# Designing a minibinder against lymphocyte antigen 96

A helix bound to lymphocyte antigen 96 from Elopomorpha must meet two chemical demands. The site presents aromatic and aliphatic side chains, which favor nonpolar cover, beside loops whose polar groups need partners when water is displaced. The starting binder had 65 residues in two helices. All structures and binding effects described here were computed, not measured.

Target sequence: MLCALSVLLLSFTSGFGERRLACSSETGELWYTCNGSGLYYLTFNMEPCLKNKAKGFTLNFTVIPMKKLENINLKIDMWHENQMVRNFLGSYFLGSFCKDKETPDSQVCELIKGESLTDSHYFTTKLYILPKGRYNLTVALSDGTGHEIYSCECTGTIK

Starting binder: DERKRRFERRVRRQIEEHRSEARRFLRRARKDPGVSSAEVSLLEAFFAVFFEFLENLLEMLMSLA

In silico complex, binder last:
């Protein structure tokens, strides 16, 4: 009992993320859970919330890195309710970013350990072609050696 | 800067390679008698939304601010 309780507590404090609500409305609901040691903090929300009649949405986020981000790759997988639907090509990789300390690709690359960035970006999307239901998405960050340093599992419902 | 443009071109090439593989997968799925037309339509919708999201994600990561 005490050992199991200790592991659970460490999970809450050592990078096992609590389930968070990105948004909830009459049109949709989006939850996510993140895990890893590459970031102290990542939160986001979506406006409008998975509204399939909308032409796009705004993603608002806050990120705090555990250390300066260098040579980061993204792996993204997606699947549908009661069925795993993934990109047939395997993992989709966005190539390395933050490769050059003197010429950063974005503001995120300039952050030092513990510094926060809060920003917004508008996404265009064709959500109206997706059926109502539950969708899952996993986003993983890895370093230049292929080691995963952070990941988030997202579950969205289009109502 | 030229390095940012090279990086963006590389990632966009990766996205396009994935699009091509998805298109080939869909062509095979359309010919498979074990896959219904409703299933193919769902896959087409998934890929369209997924690749558009990837394009926007790249733009967000490459912020020019």

Each design was made from the baseline, the best binder up to that point, and compared with it. Residues belong to the binder unless identified as the target's.

Design 1. With threonine in place of Ala48 and isoleucine in place of Leu57, the binder was predicted to perform like the baseline, which was retained. On the second helix, Thr48 rested against target Ile129, which alanine had only grazed, and Ile57 kept leucine's contacts with target Leu94 and Phe123. Elsewhere, Arg3 gained a salt bridge and Asn56 lost a hydrogen bond, so small effects may have cancelled.

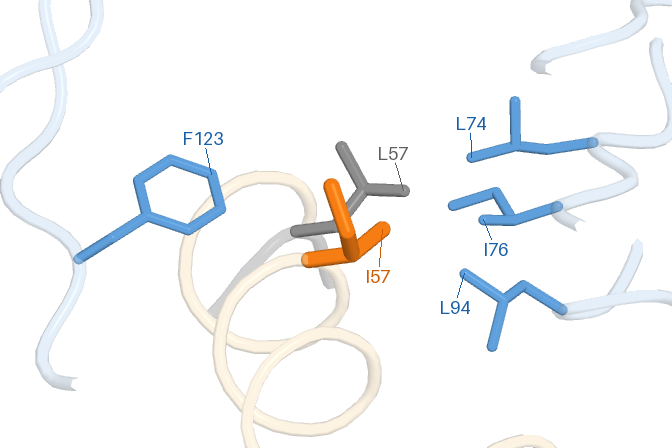
Isoleucine in place of Leu57 near target Leu94 and Phe123, with the old side chain gray, the new one orange and target residues blue. These views use one predicted model apiece and draw its polar contacts as dashes; the text counts only contacts that most of the models share.

Design 2. According to the prediction, leucine in place of Ile15 and methionine in place of Glu17 made the binder no better or worse at holding the target. On the first helix, Leu15 reached target Leu94 more fully, while position 17 had no lasting contact in either form. Neither replacement was kept.

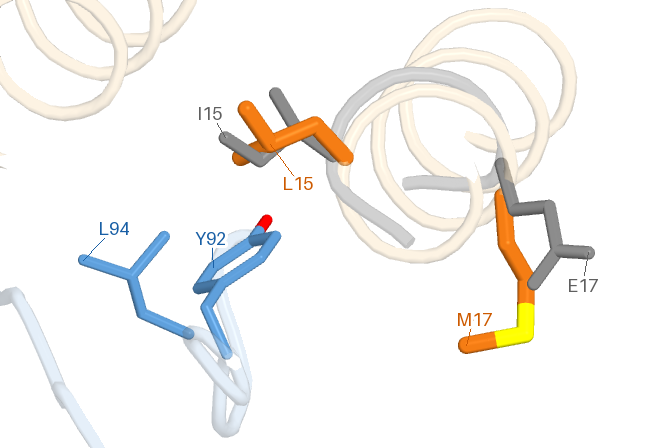
Leucine in place of Ile15 and methionine in place of Glu17, with target Tyr92 and Leu94.

Design 3. The variant with glutamate in place of both Gln14 and Leu57, methionine in place of Ile15 and isoleucine in place of Leu54 performed far worse in the prediction. No reliable bound arrangement emerged. Gln14 had hydrogen-bonded to the backbone of target Gly95, and Leu57 had lain against target Leu94 and Phe123. Burying a charge at 57 was a plausible cost, although no replacement was tested alone.

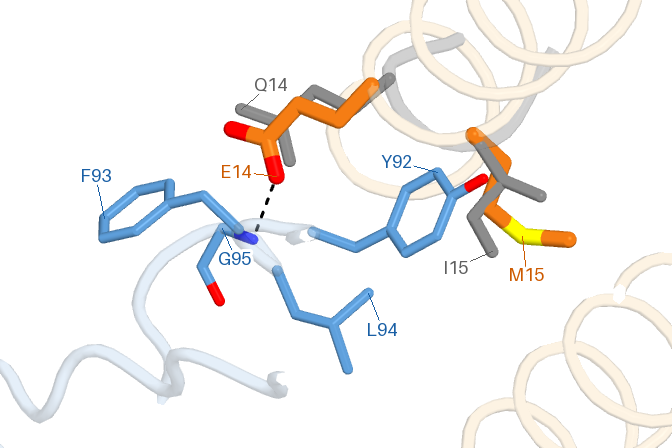
Glutamate in place of Gln14 and methionine in place of Ile15, with target Tyr92 through Gly95.

Design 4. Given glutamine in place of Glu52 and leucine in place of Ala65, the binder was predicted to underperform the baseline, and its position on the target became uncertain. Glu52 had touched target Thr125 and hydrogen-bonded to the backbone of target Lys126, whereas the terminal Ala65 hardly made contact. Losing the negative charge near that lysine may have mattered.

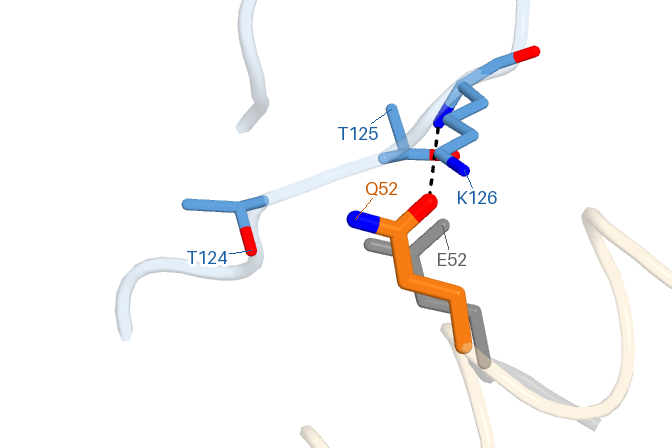
Glutamine in place of Glu52, with target Thr124, Thr125 and Lys126.

Design 5. Isoleucine in place of Phe50 and aspartate in place of Asn56 made the modelled binder far better at holding the target. Ile50 kept target Met78 and Tyr92 as neighbors and exchanged target Ile76 for Leu89. Asn56 had hydrogen-bonded to target Thr124; Asp56 bonded to both Thr124 and Thr125, including their backbones. A carboxylate accepts hydrogen bonds from backbone amides and hydroxyls well, which probably suited this loop, though the credit could not be divided. This became the baseline.

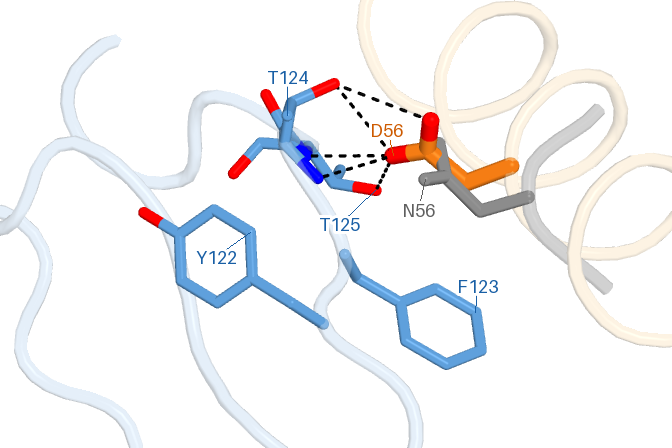
Aspartate in place of Asn56, with target Tyr122 through Thr125.

Design 6. The variant carrying tyrosine in place of Asp56 and asparagine in place of Ala65 was predicted to perform far worse and could not be placed reliably on the target. Since Ala65 was peripheral, the likelier cause was the bulky ring at 56, which could not be expected to reproduce aspartate's bonds to the target threonines.

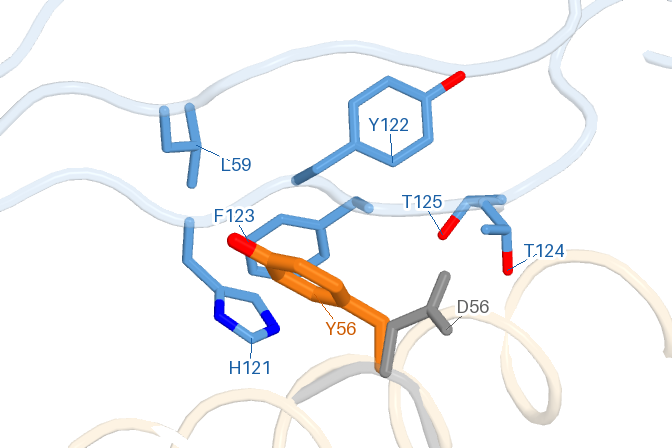
Tyrosine in place of Asp56, laid onto the earlier design's pose, with target His121 through Thr125.

Design 7. With leucine in place of Ala45 and methionine in place of Leu64, the binder outperformed the baseline in the prediction. Leu45 covered target Ile129 and Leu130, where alanine had scarcely reached. Near the end of the same helix, Met64 kept target Phe61 and exchanged target Asp119 for Val108. Both replacements increased the match between nonpolar surfaces, a likely source of the gain, and both were carried forward.

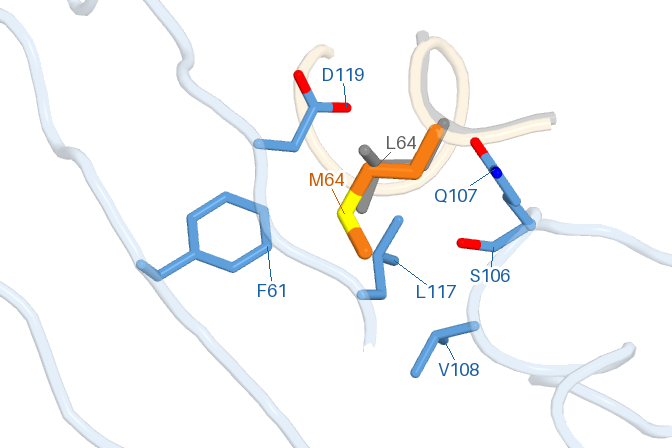
Methionine in place of Leu64, with target Phe61, Val108 and Asp119.

Design 8. Leucine in place of Ile50, glutamate in place of Asp56 and valine in place of both Leu54 and Leu61 left the binder far worse at holding the target, according to the prediction. No dependable complex was obtained. Glutamate preserved the charge at 56 but extended it by a carbon, perhaps overshooting the threonine loop. Shortening Leu54, which had lain against target Tyr92, could also have contributed.

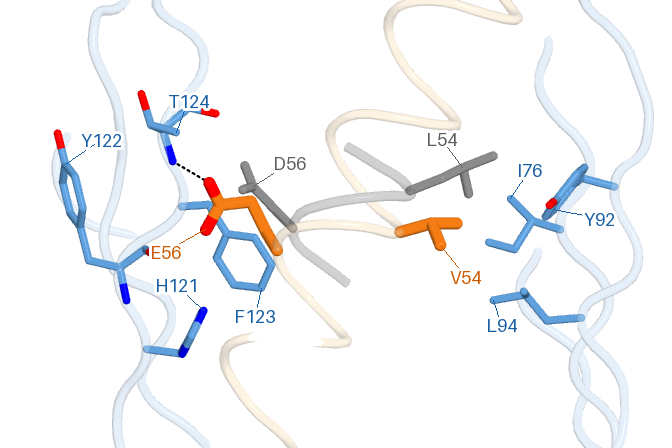
Glutamate in place of Asp56 and valine in place of Leu54, with target Tyr92, Phe123 and Thr124.

Design 9. The variant with isoleucine in place of Arg3, serine in place of Phe7, arginine in place of Leu45 and tryptophan in place of Phe46 was computed to perform on par with the baseline. Ile3 lost arginine's hydrogen bond to target Thr103, while Ser7 gained one to target Asp105 and Arg45 to the backbone of target Ile129. Trp46 kept target His80 and Leu89 but left Leu130, Pro131 and Tyr135. Gains apparently offset losses, and the baseline stood.

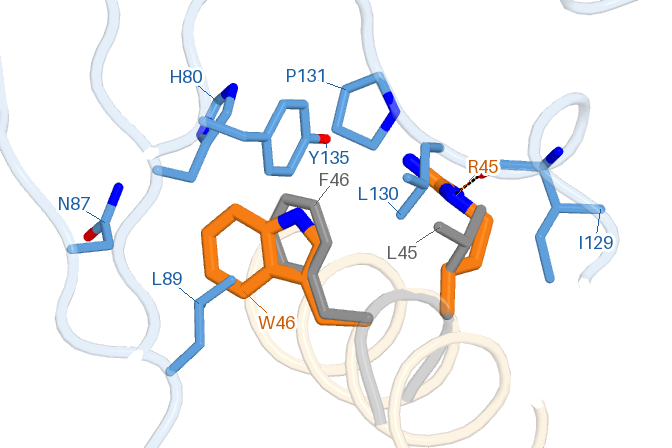
Tryptophan in place of Phe46 and arginine in place of Leu45, with target His80, Leu89 and Ile129.

Design 10. With serine in place of Asp1, lysine in place of Arg6, glutamate in place of Leu42 and methionine in place of Phe46, the binder was predicted to outperform the baseline. Flexible Met46 retained target His80, Leu89, Pro131 and Tyr135, giving up Leu130. Glu42 lay against target Pro131 as leucine had, Lys6 only brushed the target, and Ser1 stayed clear. These contacts did not explain the improvement. All four replacements entered the baseline.

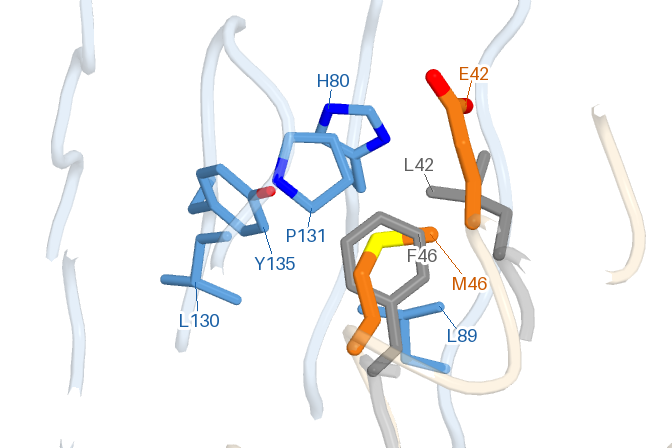
Methionine in place of Phe46 and glutamate in place of Leu42, with target His80, Leu89, Pro131 and Tyr135.

Design 11. According to the prediction, alanine in place of Leu54 and aspartate in place of Glu59 made the binder far worse at holding the target. Ala54 fell short of target Tyr92, and nearby Leu57 lost target Leu94. Position 59 stayed marginal, so thinner nonpolar packing was the more evident explanation, although aspartate also favors helices less than glutamate does.

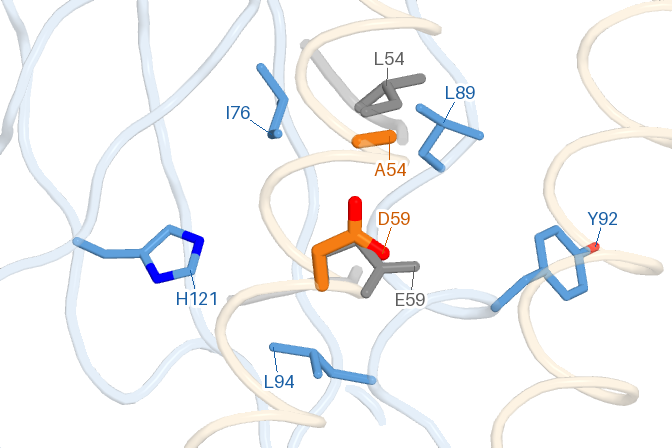
Alanine in place of Leu54 and aspartate in place of Glu59, with target Tyr92, Leu94 and His121.

Design 12. The variant bearing methionine in place of Glu52 and leucine in place of Asp56 performed far worse in the model. Met52 turned to target Tyr128, forfeiting a salt bridge and a backbone hydrogen bond with target Lys126. Leu56 only skimmed the target threonines and could offer them no side-chain hydrogen bonds. Nonpolar contact seemed a poor substitute along this loop.

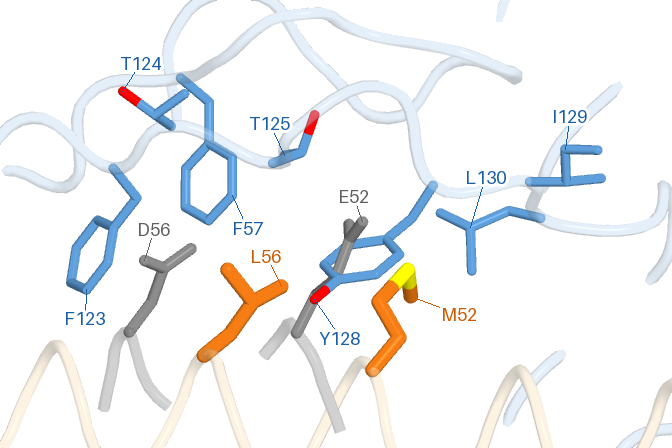
Leucine in place of Asp56 and methionine in place of Glu52, with target Thr124, Thr125 and Tyr128.

Design 13. Given glutamate in place of His18 and isoleucine in place of Phe53, the binder was predicted to underperform the baseline by a wide margin. Glu18 still touched target Tyr92 but lost histidine's packing and backbone hydrogen bond with target Phe93. Ile53 shifted from target Phe123 to Thr125, and Glu52 lost its bonds to target Lys126. Either ring may have been needed to seat its helix.

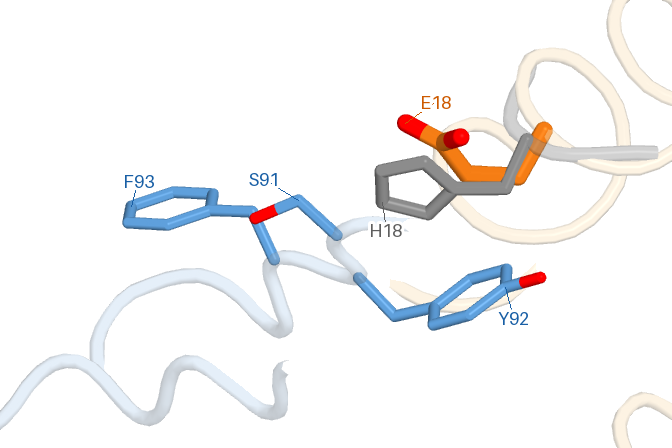
Glutamate in place of His18, with target Ser91, Tyr92 and Phe93.

Design 14. Methionine in place of Arg3, arginine in place of Lys6, phenylalanine in place of Met46 and alanine in place of Val49 made the modelled binder worse at holding the target. Met3 could not keep the salt bridge to target Asp105, and position 6 remained peripheral. Phe46 regained target Leu130, while Ala49 met target Ile129 and Leu130 with less bulk. As Arg3 had been replaced without net cost in design 9, the cause remained unclear.

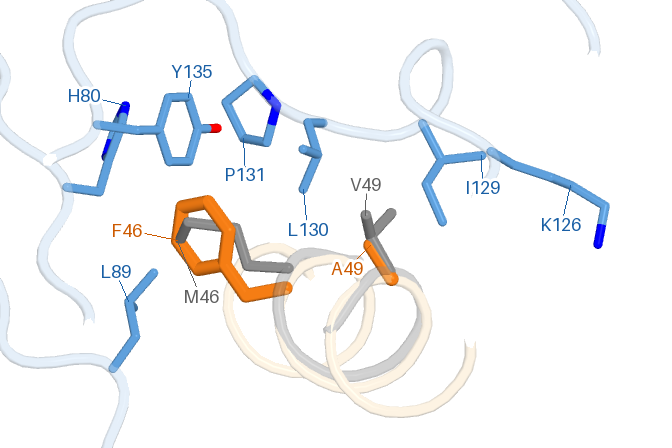
Phenylalanine in place of Met46 and alanine in place of Val49, with target His80, Ile129 and Leu130.

Design 15. The variant with isoleucine in place of His18 and phenylalanine in place of Ile50 was predicted to perform far worse. Ile18 lost target Phe93, as glutamate had. The restored Phe50 touched target Met78 and Leu89 but not Tyr92, which Phe51 also lost. Together with design 5, this suggested that isoleucine fitted better at 50, though the loss of histidine confounded the comparison.

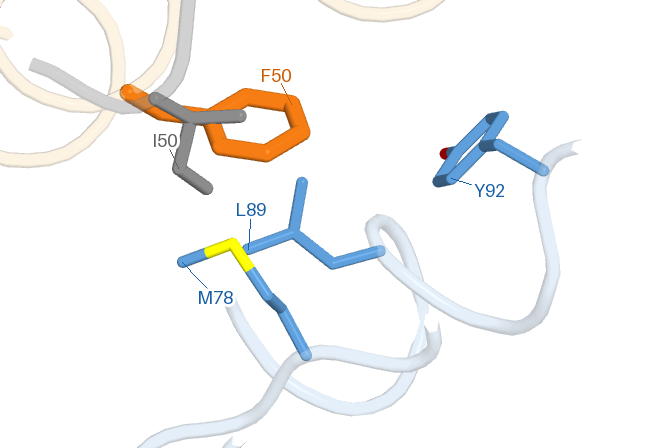
Phenylalanine in place of Ile50, with target Met78, Leu89 and Tyr92.

Design 16. With glutamate in place of both Arg3 and Arg10, and leucine in place of both Met60 and Ala65, the binder underperformed the baseline in the prediction. Glu3 lost the salt bridge to target Asp105 and brought a like charge near target Glu102. Glu10 gave up arginine's salt bridge to Glu102 and its bonds to the backbone of target Gly95 and Ser96. Leu60 kept methionine's contacts and Leu65 reached target Phe97, so charge reversal was the probable cost.

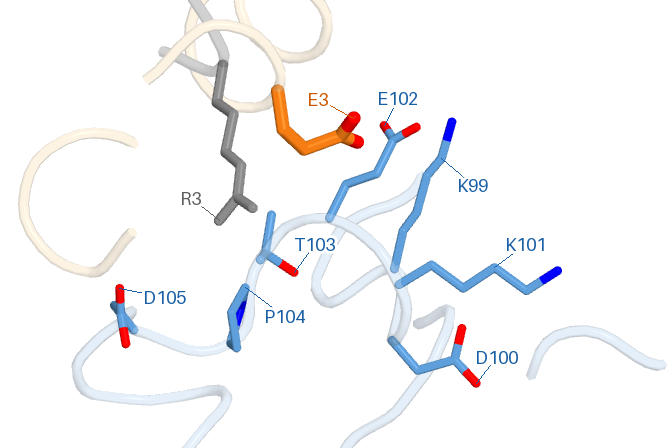
Glutamate in place of Arg3, with target Glu102, Thr103 and Asp105.

The best binder overall was design 10, which combined its own replacements with those of designs 5 and 7. It was predicted, with a confidently modelled interface, to hold the target far better than the starting binder.

Final binder: SERKRKFERRVRRQIEEHRSEARRFLRRARKDPGVSSAEVSELELMFAVIFEFLEDLLEMLMSMA

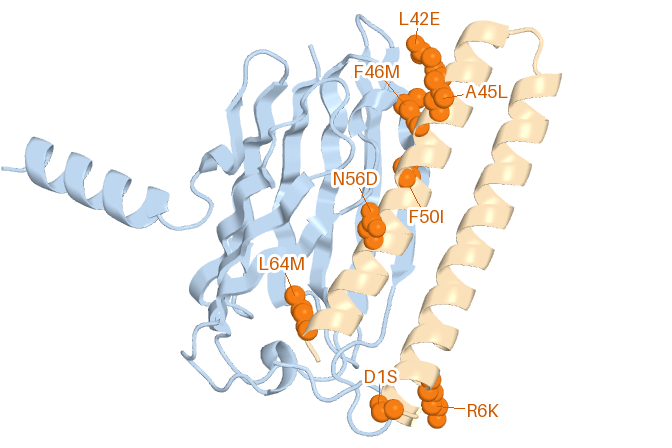
The whole final complex, with the target pale blue, the binder pale orange and side chains that differ from the start as orange spheres.

The predictions favored a nonpolar face on the second helix: Met46 by target His80 and Tyr135, Val49 by target Ile129 and Leu130, Ile50 and Leu54 on target Tyr92, Phe53 on target Phe123, Leu57 on target Leu94, and Met64 by target Phe61 and Val108. Beside this face they favored a short carboxylate at 56 for target Thr124 and Thr125, and glutamate at 52 for target Lys126. On the first helix, they favored His18 and Gln14 for the backbone of target Phe93 and Gly95, and arginines at 3 and 10 for the target's acidic loop. Since replacements always came in groups, each preference was an inference. On that evidence, the features to avoid were longer or nonpolar side chains at 56, smaller ones at 54, a charge at 57, loss of the rings at 18 and 53, and negative charge facing target Glu102 and Asp105.